# Recognition of an ABC transporter substrate-binding protein by a minibinder

The surface covered by this 78-residue minibinder is largely helical, with aliphatic and aromatic side chains lying among charged and polar ones. It belongs to a bacterial ABC transporter substrate-binding protein. Nothing here is measured: all structures and effects on binding are computed predictions.

Target sequence: MTLEKAKKLLAVQADFGGFYNANGAKLILAEVQREHGQAAVDALIRELELERIFGFAPGTTFDGSLLVKSKFG

Starting binder: MSAEEALAARRERWKKLPIPLSDEELKELREDMKAIIRREYERKVAAGRISEEEAEMLKRMMLNYQEENFEINIENLQ

A model of the two together, with the target as the first chain:
Amino acid sequence: MTLEKAKKLLAVQADFGGFYNANGAKLILAEVQREHGQAAVDALIRELELERIFGFAPGTTFDGSLLVKSKFG
Amino acid sequence: MSAEEALAARRERWKKLPIPLSDEELKELREDMKAIIRREYERKVAAGRISEEEAEMLKRMMLNYQEENFEINIENLQ
């Protein structure tokens, strides 16, 4: 996935916000980290203000783990 | 706030993004996001990180939510 496409996908997730969009953003960033490295992830976090929107600080690694809420309550 | 006001506010935010996104581009990005979700869950199952049953449940939830993001939730923006 190109960084330009990753930015567009992340912008959509950030625009909608919320718990499930945070998980969508984490999947996108996991692929970016694998293909382009941590510096690219950090640049996207800063450019799209993902720390403010989702709490992702620069330097965060993304292995594709997702936030899980109790669904069996 | 009306649906028109919500769409106008969203359009104002889109002007700050690198490229404005048309309805056609949003449809393409929806399919791209679904492909990312499928690849990531397939990779996790192959790596033994989650079971096939967990992957199916989480994949279904994520695909369903992304469909709402790109097609249905536009009507519900506040």

The binder's second helix lies against target L9, L27 and I28, and its third against target V12, F16 and Y20. Each mutant is compared with the parent sequence, the best design so far. Residues are the binder's unless labelled as the target's.

## 1. L21I

L21I probably makes no real difference to predicted affinity. Either isomer rests against target K8 from this loop position, so the branching of the side chain seems unimportant. The parent sequence stands.

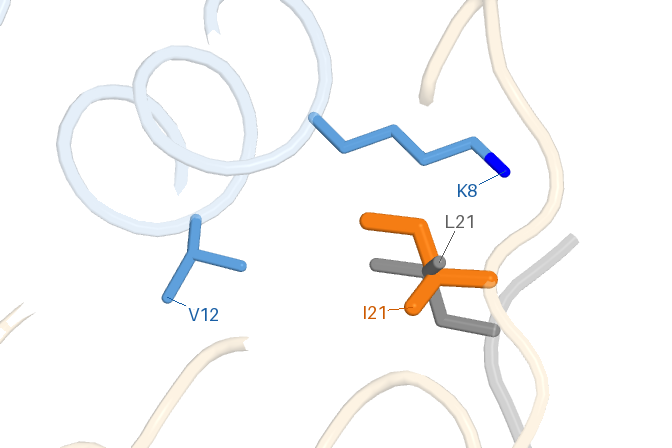
L21I is shown with target K8 and V12, the old side chain in gray, the new in orange and target residues in blue. The close-ups each come from a single predicted structure, whose polar contacts are dashed; only those that persist from model to model count as bonds in the text.

## 2. R10V/L29E/F70W

R10V/L29E/F70W is predicted to bind far more loosely than the parent sequence and is discarded. In the parent, R10 forms a salt bridge with target D15, L29 contacts target K8 and L9, and F70 meets target V12. The mutant cannot be placed reliably. A lost ion pair, a partly buried carboxylate or an oversized ring could each be responsible.

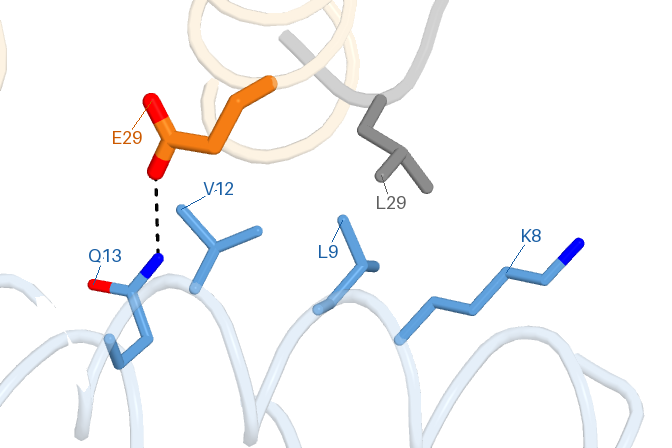
L29E is shown with target K8, L9, V12 and Q13.

## 3. L26V/I36L/N69A

For L26V/I36L/N69A, the computed verdict is an equivalent binder. In helix 2, V26 loses a glancing contact with target V12, while L36 keeps target L27 and trades target M1 for I28 and E31. In helix 3, A69 still touches target F16 but cannot hydrogen-bond to target N21. These effects may be small or may cancel, and no mutation is kept.

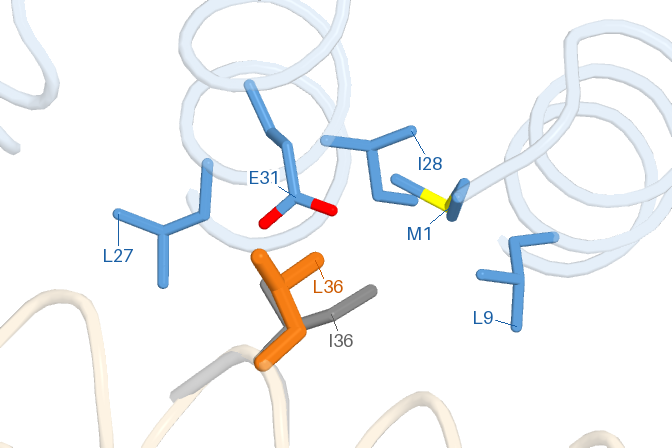
I36L is shown with target M1, L9, L27, I28 and E31.

## 4. E40H

When E40H is introduced, predicted binding holds steady. Histidine preserves this helix 2 contact with target L27, reaches target G64 and removes a negative charge near target E31. However, K44 loses target G64 and Y41 loses target L66, perhaps offsetting any relief from repulsion. E40 stays.

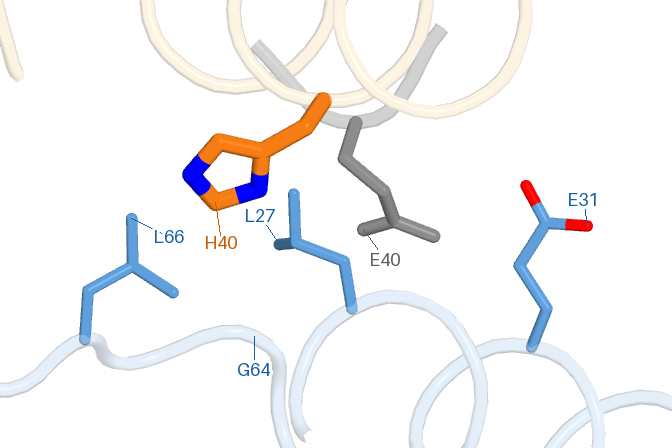
E40H is shown with target L27, E31, G64 and L66.

## 5. N69A

N69A alone probably leaves modelled affinity unchanged. Alanine again keeps target F16 and forfeits the hydrogen bond to target N21, while W14 and M62 gain contacts. The bond appears dispensable, as often happens where water can substitute. The mutation is not adopted.

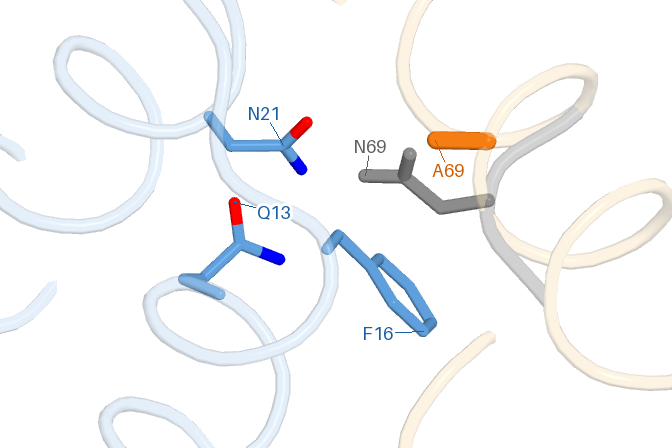
N69A is shown with target Q13, F16 and N21.

## 6. I19Y/E40K/M62F

I19Y/E40K/M62F yields a looser predicted binder and is dropped. The loop residue Y19 adds a hydrogen bond to target K7, K40 bonds to the target backbone at G64 and G73, and F62 in helix 3 leaves target N23 for L27, L66 and F72. The binder also shifts, separating Y41 from target L66 and K44 from target G64. The new contacts apparently fail to repay that rearrangement, though no single mutation can be blamed.

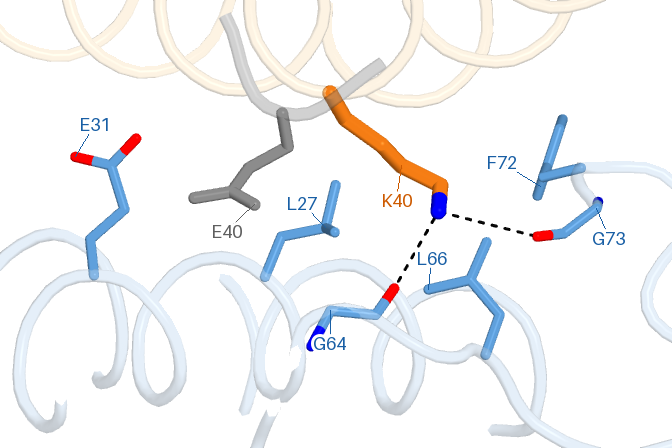
E40K is shown with target L27, E31, G64, L66, F72 and G73.

## 7. L17V/I36Y/R39E

The prediction for L17V/I36Y/R39E is a severely impaired binder, which is set aside. No dependable complex emerges. The original L17 only grazes target A11, making the helix 2 mutations likelier causes: tyrosine may crowd target L27, and R39E replaces the salt-bridge partner of target E31 with a like charge.

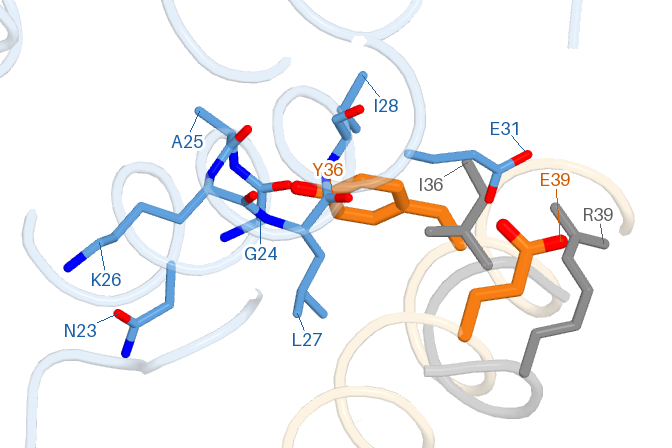
I36Y and R39E are overlaid on the parent's pose, with target residues including G24, L27, I28 and E31.

## 8. N69Y

With N69Y, computed binding stays level. The ring contacts target F16 and Y20, but the hydrogen bond to target N21 disappears and M33 loses target L9. Position 69 thus seems to accept both small and large side chains. The parent sequence is retained.

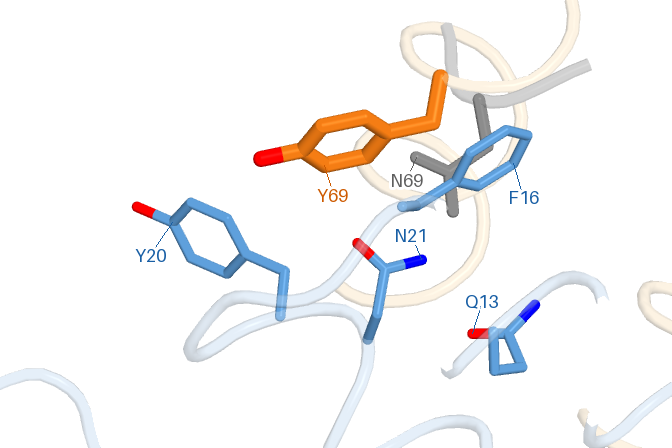
N69Y is shown with target Q13, F16, Y20 and N21.

## 9. W14Y/N69V/F70R

W14Y/N69V/F70R is expected to lose affinity and is not kept. In the loop, Y14 hydrogen-bonds to target D15 but leaves target A11, while V69 retains only target F16. R70 gives up target V12 without finding a stable partner, and Q66 loses its bond to target Q13. Given the tolerance of position 69, loss of the F70 packing is a plausible but unisolated cause.

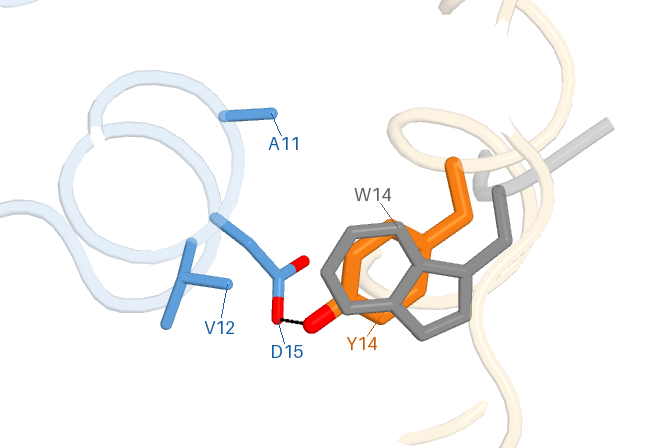
W14Y is shown with target A11, V12 and D15.

## 10. K44L

K44L gives a tighter predicted binder and becomes the parent sequence. This helix 2 position still rests on G64 in a target loop, but no longer hydrogen-bonds to its backbone. I36, R39 and E40 now pack against target E31, while Y41 loses target L66. Leucine may cost less to remove from water than lysine, and may let the helix settle better.

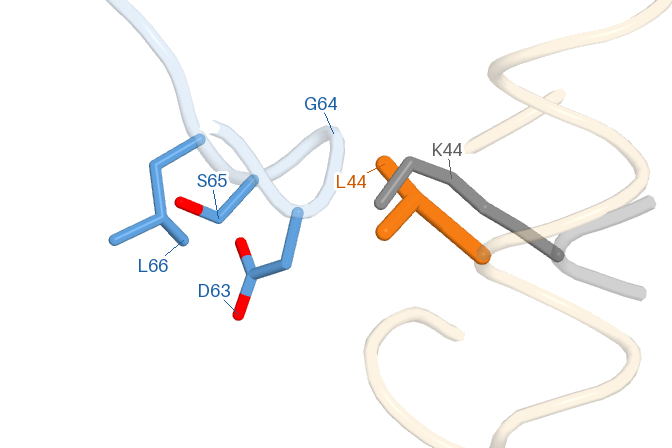
K44L is shown with target D63, G64, S65 and L66.

## 11. M33E/R39Q/Q66N

The modelled verdict on M33E/R39Q/Q66N is a greatly impaired binder, and it is rejected. Its placement is uncertain, so only the parent offers clues. M33 nestles against target L9, G24 and I28, a nonpolar site probably hostile to glutamate. R39Q also removes the ion pair with target E31, and the shorter N66 may not reach target Q13.

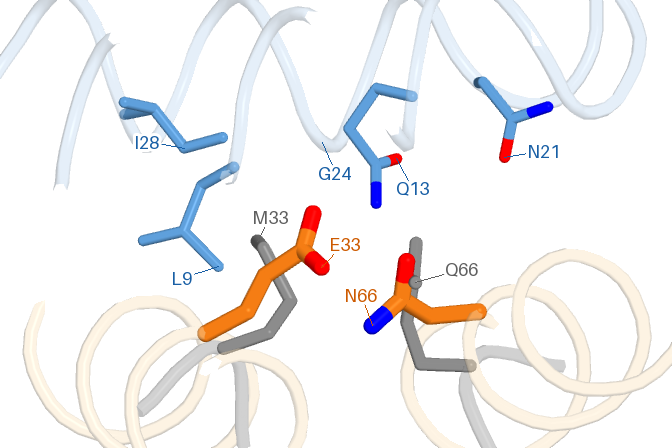
M33E and Q66N are overlaid on the parent's pose, with target L9, Q13, N21, G24 and I28.

## 12. E40R

When E40R enters the parent sequence, predicted binding declines sharply. E40 by now lies against target L27 and E31 and forms a salt bridge with target R34, whereas the mutant yields no trustworthy arrangement. A long, positive side chain may be unwelcome here, which fits both the tolerated, mostly neutral histidine and the poorer mutant containing lysine. E40 is retained.

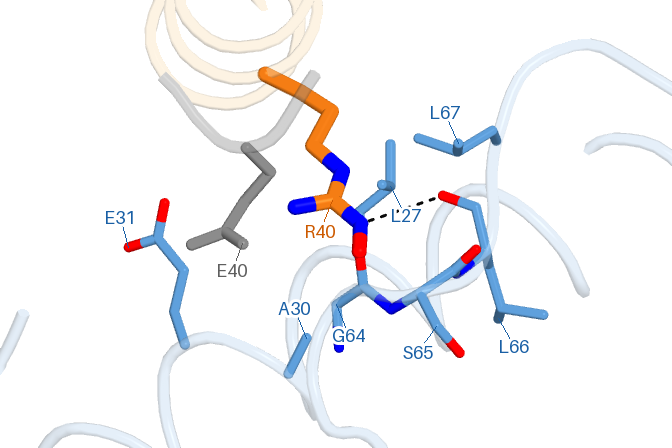
E40R is shown with target residues including L27, A30, E31 and G64.

## 13. I36L

I36L alone probably has no real effect on computed affinity. Leucine keeps target L27 and E31 and exchanges target M1 for I28, while R39 and E40 cease packing against target E31. Either aliphatic isomer seems adequate, and I36 stays.

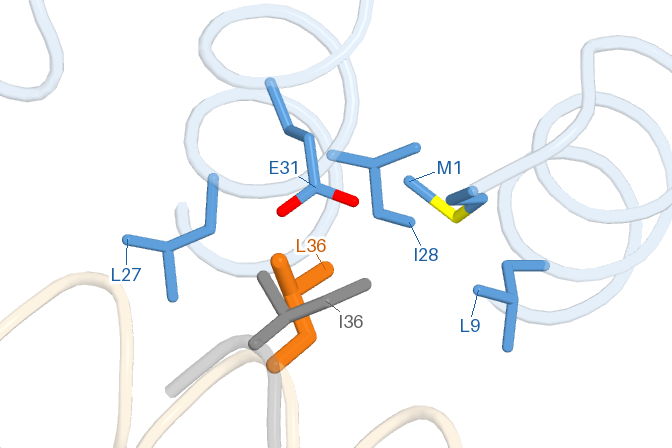
I36L is shown with target M1, L9, L27, I28 and E31.

## 14. N73L

N73L is modelled as a tighter binder than the parent sequence and is carried forward. Asparagine at this helix 3 position touches only target F16, whereas leucine spans target V12 and F16. Covering this nonpolar patch with hydrocarbon instead of an amide plausibly explains the gain. I36 also picks up target I28.

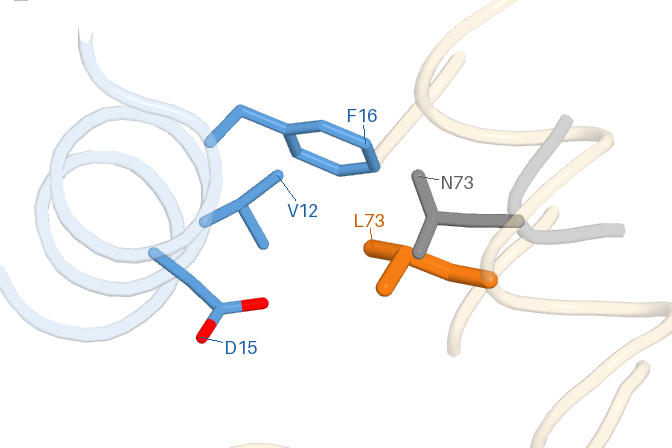
N73L is shown with target V12, D15 and F16.

## 15. L77N

For L77N, the prediction is an equivalent binder. Neither side chain makes a lasting target contact from the end of helix 3, which probably explains the indifference. The parent sequence stands.

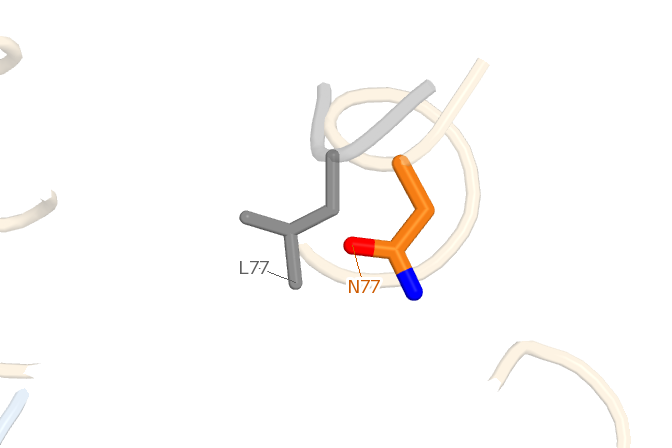
L77N is shown, with no target residue near enough to draw.

## 16. A6I

With A6I, expected binding holds steady. Neither alanine nor the larger isoleucine engages the target from this helix 1 position, so the added nonpolar surface apparently goes unused. A6 stays.

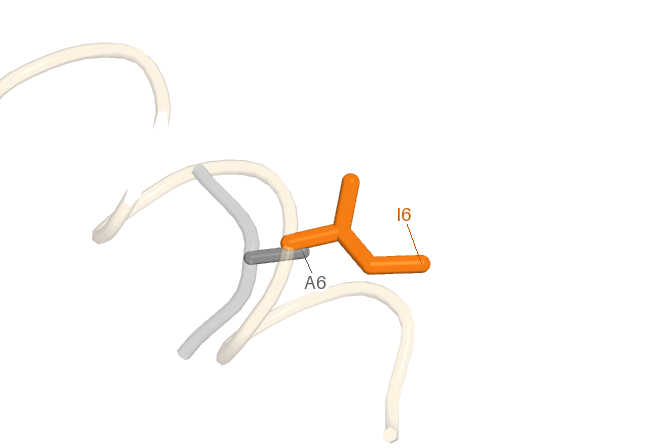
A6I is shown, with no target residue within drawing range.

## 17. E4A/W14R/L77N

E4A/W14R/L77N brings a predicted gain in affinity, and all three mutations are kept. Positions 4 and 77 have no persistent target contacts before or after. W14 lies against target V12 and D15 and hydrogen-bonds to the latter, while R14 instead meets target F16, possibly through a cation–π interaction. R13 loses a salt bridge to target D15, so the contacts do not clearly explain the gain. L77N alone makes no difference, but E4A and W14R remain unseparated.

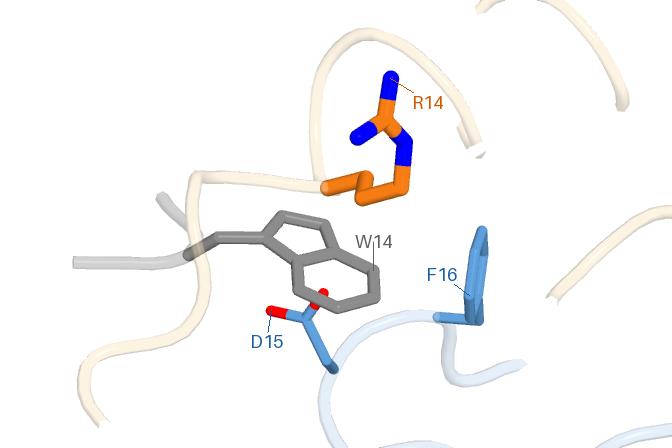
W14R is shown with target D15 and F16, the old binder overlaid on the new pose.

## What the target favors

The best design carries E4A/W14R/K44L/N73L/L77N. It is predicted to bind far better than the starting design, through a confidently modelled interface.

Final binder: MSAAEALAARRERRKKLPIPLSDEELKELREDMKAIIRREYERLVAAGRISEEEAEMLKRMMLNYQEENFEILIENNQ

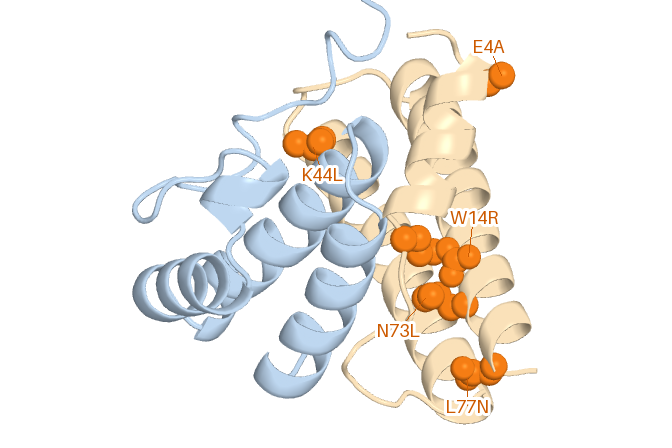
The final complex is shown with the target in pale blue, the binder in pale orange and side chains differing from the start as orange spheres.

The predictions favor nonpolar faces on two helices. In helix 2, L29, M33, I36 and I37 cover target L9, G24, L27 and I28, and L44 meets target G64 and L67. In helix 3, F70, I72 and L73 cover target V12 and F16, while M61 and Y65 rest on target Y20. Leucine at 44 and 73 has the clearest support, since each improves predicted binding alone. Arginine at 14 is favored only as part of a combination.

Around these faces, the modelled complex pairs acidic E25, E28 and D32 with target lysines, R39 with target E31, and E40 with target R34. Positions 21 and 36 accept leucine or isoleucine, and position 69 does not need its hydrogen bond.

The predictions argue most directly against arginine at 40. Combined mutants also suggest, less certainly, avoiding charge at 29, 33 and 70, a bulky ring at 36, and loss of the positive charge at 39.